# Side-chain edits in a minibinder against a Cicadellinae EF-hand protein

The target is an EF-hand domain-containing protein from Cicadellinae, possibly a single domain of it.

Target sequence: MSCAPANLDRPSLTDVNLENLFVAMSKGGDSKADGRTMNQQVAEQWLTKAQVIDKTISQADVSNAFKKTGKSAVNFTDFVKILSDLAGSKKADLHGIKEKLLKVPAP

Starting minibinder: SEELEELSEEERREKIRLIINFTSTVIYLIREFGEEALAKIKFLLQNAIKDARKVRKKRIRRKLKRALRKIEKDPKKLKEVEKELREILKELRN

This is the structural model for those sequences.
């Protein structure tokens, strides 16, 4: 497919580990989940707890980005696209967003 | 709808892959963030332990539980736990 180039870019250590965490979080949101898709509610909770949702990136911004996918659950590629779009539109640092998600403060 | 009661060899291999991936990410989080990532470290270890139980990797499961218990009792043991997790990865990858 045109969106999945083979061997053109190496996944960063950040992206590899973010995907592994995504799988664990996705399974935690539904005991039967295979970890390949994440419910919007779980994703929004993660973004909130990681303080990605803040004064610059609002809850509404995130809800609208999910709405644009047309999906109630997103795979990791969709999730990263949402983060990328939020970072671009709000002039936020995408790498910093990914690091916040990896570091997650206590609930 | 698919059959849910028995693990296929494919499902077993996938769960072993998940244990490796979760453990590798714990090592990464310890190195990059240390105690700031403690909640995620514990969460990933709990998931790895659950999968290790499902694939009947008794020795791996015990080692993962010991690692989790150490950092629950003393978060300053993260570097010690990192070493233990690297040994677990070596064992899983053989």
């Amino acid at each position: 497919m045109s969106c999945a180039p083979a061997n053109l870019d190496r996944p960063s250590l950040t992206d590899v580990n973010l995907e592994n965490l995504f799988v664990a979080m996705s399974k935690g949101g539904d005991s039967k989940a295979d970890g390949r898709t994440m419910n919007q509610q779980v994703a929004e909770q993660w973004l909130t707890k990681a303080q990605v949702i803040d004064k610059t990136i609002s809850q509404a911004d995130v809800s609208n980005a999910f709405k644009k996918t047309g999906k109630s659950a997103v795979n990791f590629t969709d999730f990263v696209k949402i983060l990328s779009d939020l970072a671009g539109s709000k002039k936020a640092d995408l790498h910093g967003i990914k690091e916040k998600l990896l570091k997650v403060p206590a609930p | 709808s698919e059959e849910l009661e028995e693990l296929s060899e494919e499902e077993r291999r996938e769960k072993i892959r998940l244990i490796i991936n979760f453990t590798s990410t714990v090592i990464y989080l310890i190195r990059e963030f240390g105690e700031e990532a403690l909640a995620k470290i514990k969460f990933l270890l709990q998931n790895a332990i659950k999968d290790a139980r499902k694939v009947r990797k008794k020795r791996i499961r015990r080692k993962l539980k010991r690692a989790l218990r150490k950092i629950e009792k003393d978060p300053k043991k993260l570097k010690e736990v990192e070493k233990e997790l690297r040994e677990i990865l070596k064992e899983l990858r053989n």

Every structure and outcome here comes from computational prediction, and none has been measured in an experiment.

## L4A and A37Q

Introduced into the starting binder, L4A and A37Q are a large setback for predicted binding. Binder L4, in the N-terminal loop, has no lasting contact with the target, while A37 in helix 2 grazes target L102 and K103. Glutamine may be too long for that gap, but the variant cannot be placed reliably on the target, so crowding is only an inference. The starting design remains the parent.

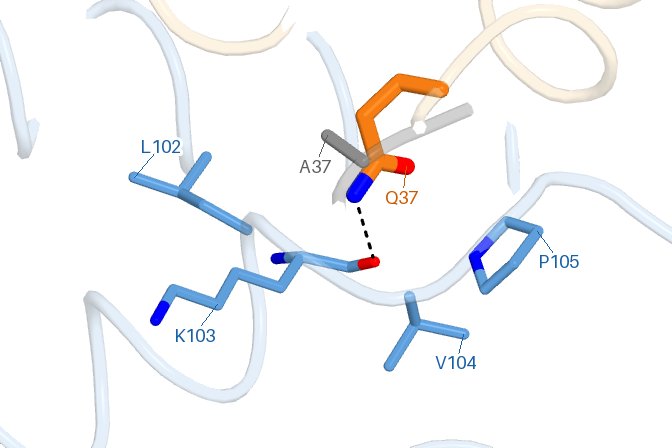
A37Q near target L102, K103, V104 and P105, with the old side chain in gray, the new one in orange and target residues in blue. The close-ups each come from a single predicted structure, whose polar contacts are dashed; the text follows the consensus of the predictions, so the two can differ.

## F33I and A39T

If the binder takes on F33I and A39T, its engagement with the target is expected to be severely impaired. In the parent, F33 of helix 1 lies against target E99, L102 and K103, whereas A39 of helix 2 only brushes target A106. Shorter, β-branched isoleucine may not span the surface that the ring covers, although no dependable complex emerges to show this. Neither edit is kept.

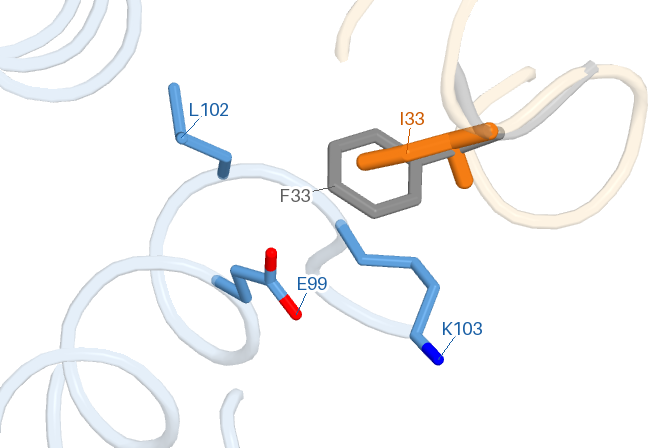
F33I beside target E99, L102 and K103, with the variant laid onto the parent's pose.

## N21Q and E36V

The N21Q/E36V variant is predicted to be a far worse binder than the parent. Binder N21, in helix 1, rests against target N20 and shares a backbone hydrogen bond with it, and E36 in helix 2 forms a salt bridge with target K103. Glutamine extends the amide's reach, while valine can neither pair with lysine's charge nor accept its hydrogen bond. The variant's placement is uncertain, and both edits are dropped.

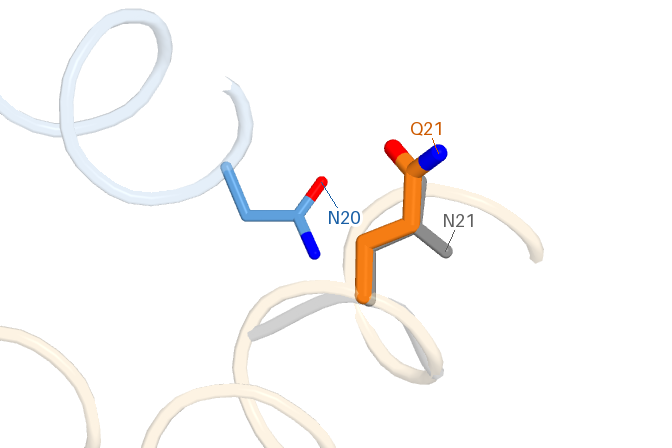
N21Q beside target N20, superimposed on the parent's pose.

## Y28H and F33L

With Y28H and F33L, the resulting binder is modelled as much looser than the parent. Both edits shrink aromatic residues of helix 1: Y28 covers target L13 and N17, and F33 covers the patch around target L102. Reduced nonpolar burial is a plausible cause, but without a credible bound structure the two effects cannot be separated. The parent stands.

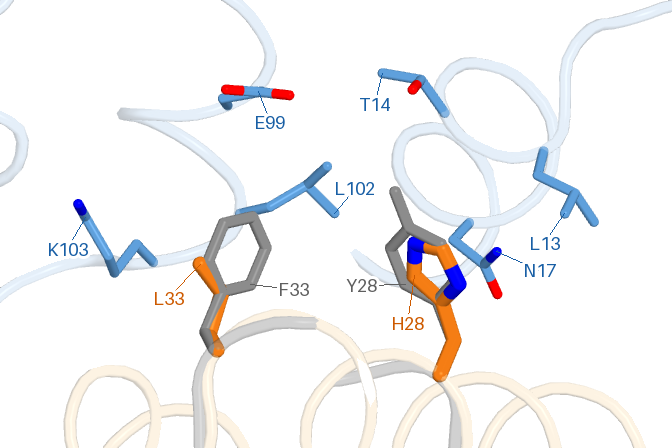
Y28H and F33L overlaid on the parent's pose, with target L13, T14, N17, E99, L102 and K103.

## V26P and K54Q

The predicted effect of V26P and K54Q on binding is positive. Position 26, in helix 1, makes no persistent target contact as either valine or proline. In helix 2, Q54 lightly touches target S31, where K54 had no stable partner. Elsewhere, binder E5 settles against target K32 and F22 against target K27, while N21 loses its backbone hydrogen bond to target N20.

Proline may adjust the shape of helix 1, and removing a positive charge may suit a target region containing K27 and K32. The contacts do not establish either explanation. This variant becomes the parent.

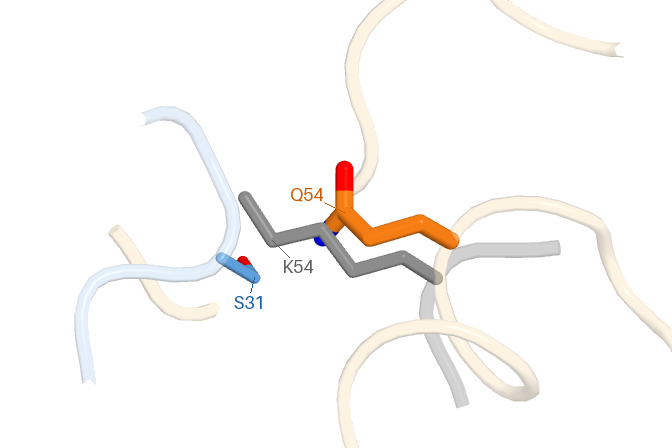
K54Q next to target S31.

## S1W and E5Q

When S1W and E5Q are modelled, the complex is strongly destabilized. Both lie in the binder's N-terminal loop, where S1 has no regular partner and E5 leans on target K32 and forms a salt bridge with it. Glutamine keeps the shape of glutamate but removes the charge, which may cost the loop its tether. The tryptophan could also contribute, and no trustworthy arrangement is found. The edits are discarded.

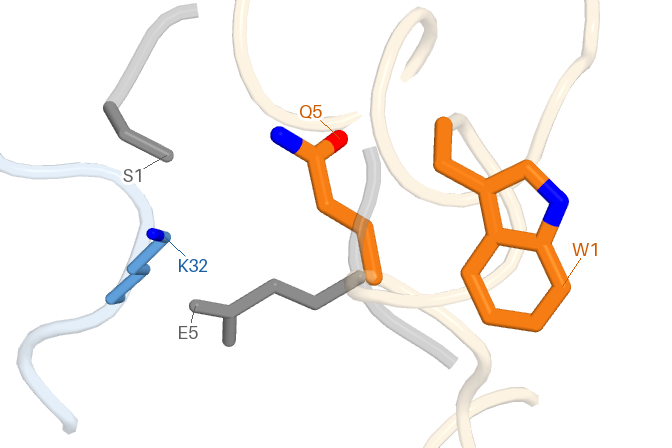
E5Q and S1W with target K32, shown on the parent's pose.

## F33I and K40M

Introduced together, F33I and K40M are a major setback for predicted binding. Binder I33 retains contact with target K103 but loses E99 and L102, while M40 in helix 2 meets target L21 and V104 just as lysine did. A hydrogen bond from binder N21 to target N20 and a contact from A39 to target A106 appear, without compensating. F33I has now featured in two weakened variants, which suggests that coverage at position 33 matters. The parent is unchanged.

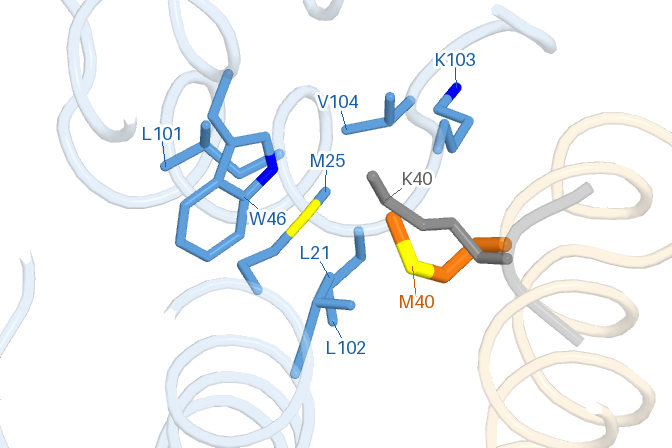
K40M among target L21, M25, W46, L101, L102, K103 and V104.

## K40S and I88V

If the binder takes on K40S and I88V, its predicted engagement is greatly enhanced. Binder K40 lay against target L21 and V104. The much smaller S40 instead nestles against target K103 and hydrogen-bonds to the backbone of L102, K103 and V104, where a target helix gives way to a loop. Binder A37 now presses on target K103 and F43 reaches P105, although E5 no longer leans on K32.

Removing the long lysine probably lets helix 2 seat more closely. Position 88, in helix 4, stays out of the interface, but an indirect contribution cannot be excluded. Both edits pass into the new parent.

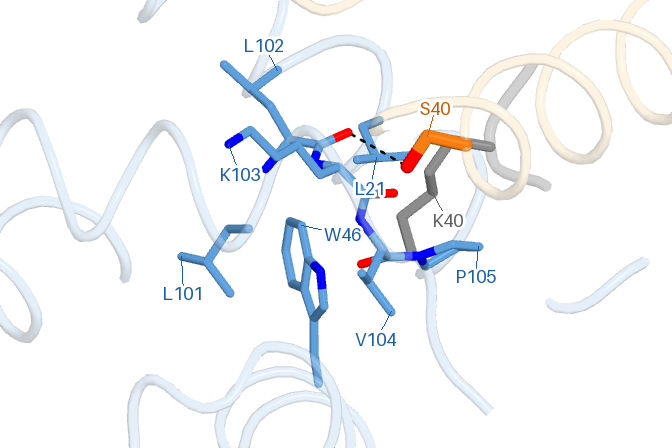
K40S with target L21, W46, L101, L102, K103, V104 and P105.

## E5R and L44Q

The E5R/L44Q variant is expected to bind far worse than the parent. Arginine replaces the binder's salt bridge to target K32 with a like charge, and glutamine puts a polar amide where L44 of helix 2 meets the nonpolar target L21. Either could be damaging, and the prediction yields no reliable complex to distinguish them. Neither is carried forward.

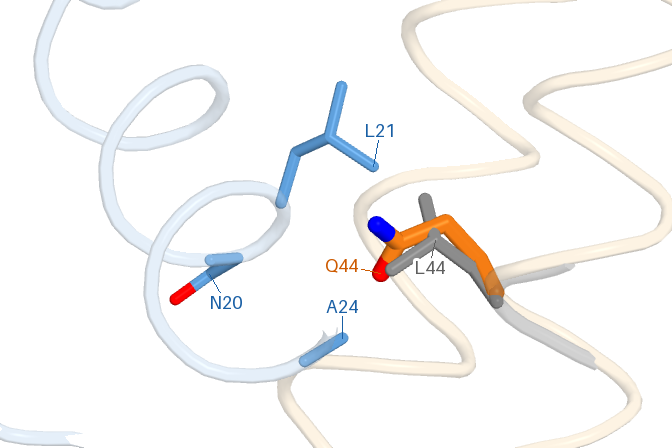
L44Q near target N20, L21 and A24, with the variant placed on the parent's pose.

## E5D and S24D

With E5D and S24D, the binder is predicted to be about as tight as the parent. Binder D5 preserves the salt bridge to target K32, suggesting that charge matters more than length here. In helix 1, S24 skims target N17 and N20, and D24 skims only N17. The parent's hydrogen bond from Y28 to target T14 disappears with no evident net cost. The parent is retained.

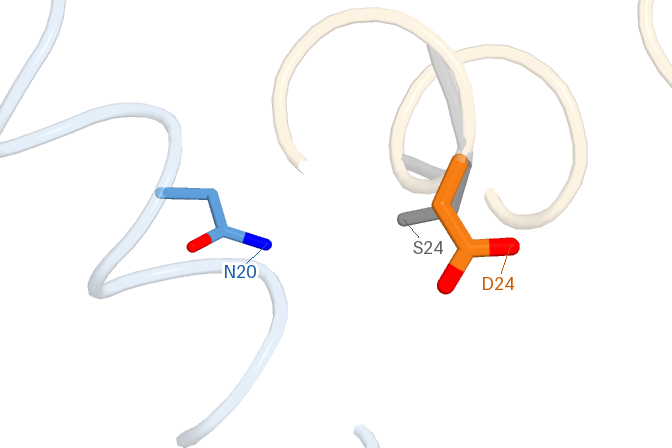
S24D beside target N20.

## F22Y and L29I

The computed effect of F22Y and L29I on binding is neutral. Both are conservative changes in helix 1. Binder F22 lies across target V23 and A24, and tyrosine keeps the contact with A24, while I29 meets target L102 as leucine did. Retaining a ring at one site and an aliphatic side chain at the other appears sufficient. The edits are not adopted.

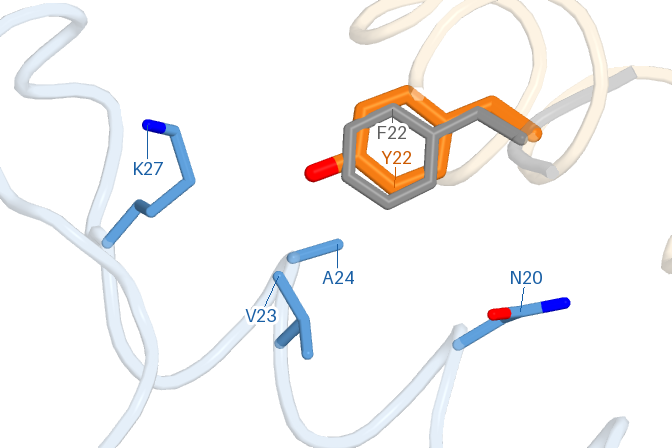
F22Y with target N20, V23, A24 and K27.

## S40A and F43Y

When S40A and F43Y are modelled, the complex is essentially unaffected. Binder A40 still sits against target K103 but lacks serine's hydrogen bonds. Y43 in helix 2 keeps the ring's contacts with target L21, A24, M25 and P105 and adds a hydrogen bond to the backbone of A24, while binder A39 loses touch with P105. Small size may therefore be the main requirement at position 40, unless the tyrosine is offsetting a loss. The parent stays.

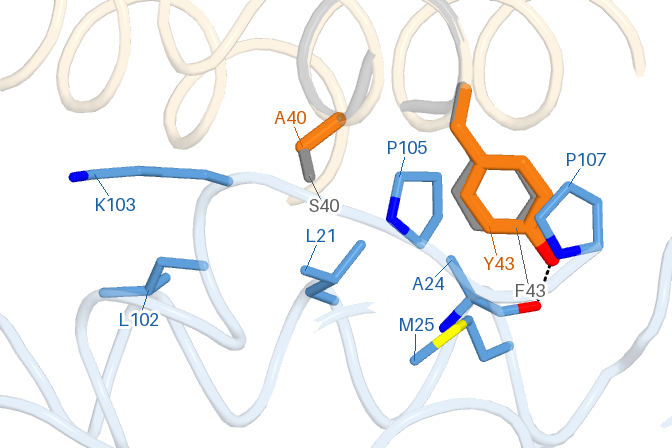
F43Y and S40A with target L21, A24, M25, L102, K103, P105 and P107.

## F33M and Q54A

Introduced into the parent, F33M and Q54A are a neutral change for predicted binding. Unlike isoleucine, methionine at binder position 33 reaches target E99, L102 and K103, as phenylalanine does. Nonpolar reach thus seems more important than aromaticity. Alanine gives up the contact of Q54 with target S31, and binder A39 parts from target P105, so these peripheral contacts appear dispensable. Neither edit is taken up.

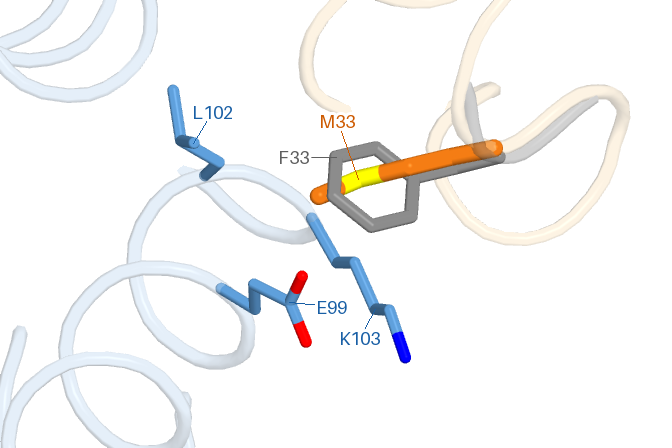
F33M against target E99, L102 and K103.

## E36Q and A39V

If the binder takes on E36Q and A39V, its engagement is expected to be preserved. Binder Q36 stays against target K103 and exchanges the salt bridge for a hydrogen bond, while V39 touches target P105 as alanine did. A polar partner for K103 seems adequate even without a charge, an option that the earlier valine at position 36 did not offer. The parent remains in place.

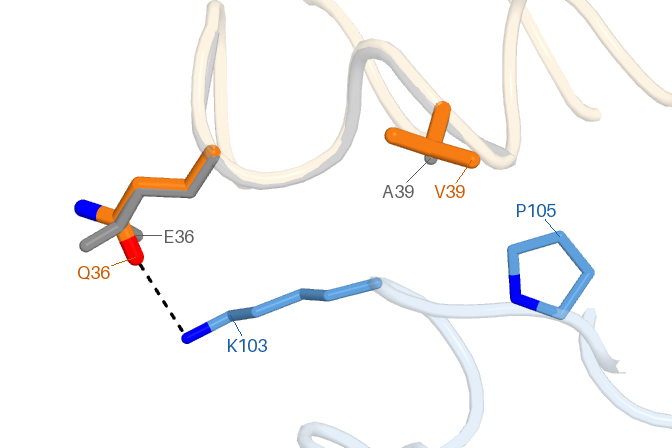
E36Q and A39V with target K103 and P105.

## T25W and A37F

The T25W/A37F variant is computed to be a much worse binder than the parent. Binder T25, in helix 1, fits against target N17 and hydrogen-bonds to N17 and N20, and A37 lies close against target K103. Large rings probably crowd these sites, and tryptophan also removes the threonine hydroxyl. No convincing binding mode is predicted, and both edits are rejected.

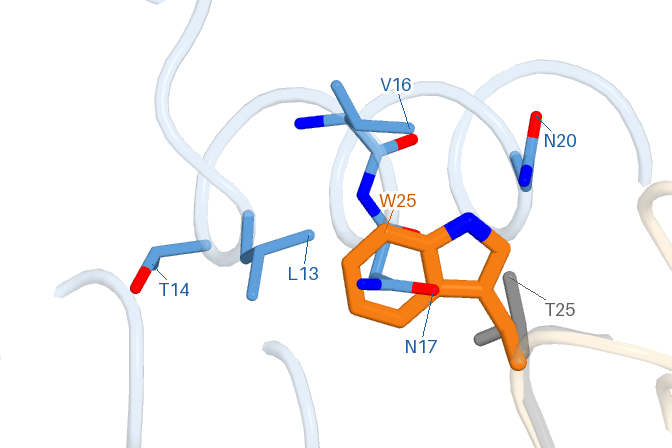
T25W superimposed on the parent's pose, near target L13, T14, V16, N17 and N20.

## E5F and L44F

With E5F and L44F, the binder is predicted to be far looser than the parent. It also adopts a different pose, in which F5 has no sustained contact in place of the salt bridge to target K32, and F44 meets target L102 instead of L21. Loss of the charge pair, extra bulk at position 44, or both may disfavor the original arrangement. The parent is kept.

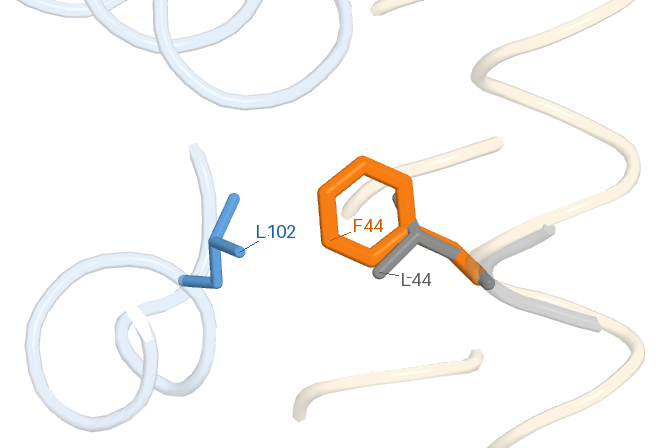
L44F near target L102, with the parent laid onto the new pose.

## E14Q and F33T

The predicted effect of E14Q and F33T on binding is strongly negative. Binder position 14, in helix 1, has no consistent target contact before or after the edit. T33 touches only target K103, losing E99 and L102 as isoleucine did, and the return of the backbone hydrogen bond between binder N21 and target N20 does not make up for it. The short side chain at position 33 is the likelier cause. Neither edit is retained.

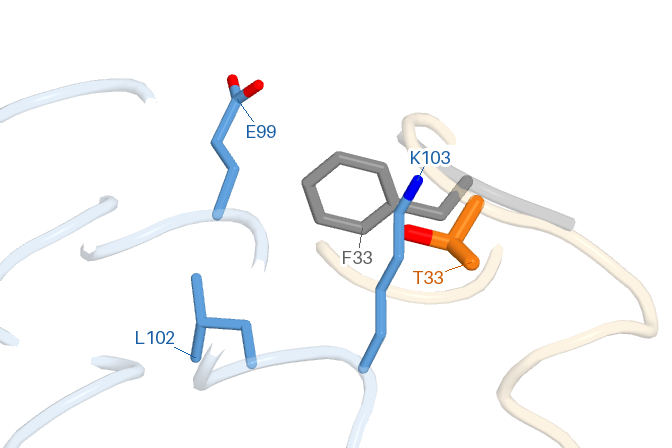
F33T beside target E99, L102 and K103.

## Y28V and S40I

When Y28V and S40I are modelled, the complex is greatly destabilized. Valine removes the binder ring that covers target L13 and N17, along with its hydrogen bond to T14. Isoleucine puts branched bulk where S40 approaches the backbone of target L102 to V104. Both changes could plausibly spoil the fit, but the variant's position on the target is unresolved. The parent is not replaced.

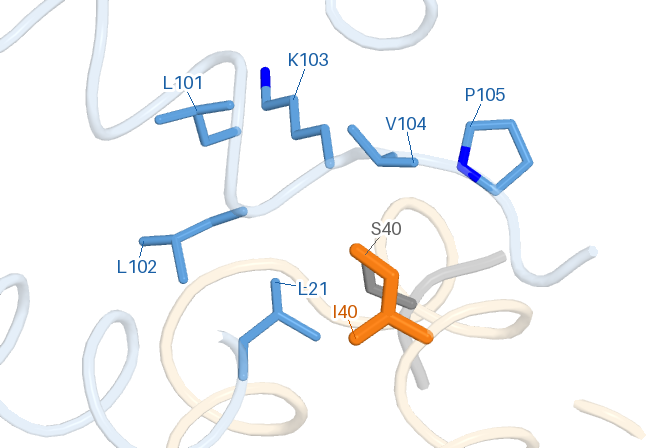
S40I overlaid on the parent's pose, with target L21, L101, L102, K103, V104 and P105.

## The resulting design

The best design carries V26P, K40S, K54Q and I88V. It is predicted to bind far better than the starting design, and its interface is modelled with confidence.

Final sequence: SEELEELSEEERREKIRLIINFTSTPIYLIREFGEEALASIKFLLQNAIKDARQVRKKRIRRKLKRALRKIEKDPKKLKEVEKELREVLKELRN

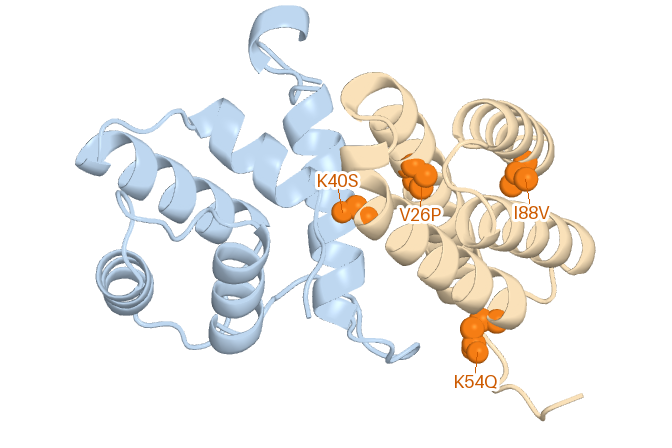
The whole final complex, with the target in pale blue, the binder in pale orange and side chains that differ from the start as orange spheres.

## What the target wants from a binder

Because the edits come in pairs, preferences at single positions are inferences. Around target E99 to P105, the predictions favor a long nonpolar side chain at binder position 33 (phenylalanine or methionine), leucine or isoleucine at 29, and glutamate or glutamine at 36 to meet K103. They also favor small residues where helix 2 comes close: alanine at 37 and serine or alanine at 40.

Along target L13 to M25, they favor aromatic rings at binder positions 22 and 43, tyrosine at 28, threonine at 25 for N17 and N20, and leucine at 44 against L21. An acidic residue at binder position 5 suits target K32. Positions 24, 39 and 54 appear more permissive, and P26 and V88 accompany predicted gains without contacting the target.

The predictions argue against short or branched replacements for F33, bulk at 25, 37 or 40, a smaller residue at 28, valine at 36, glutamine or phenylalanine at 44, and loss of the negative charge at 5.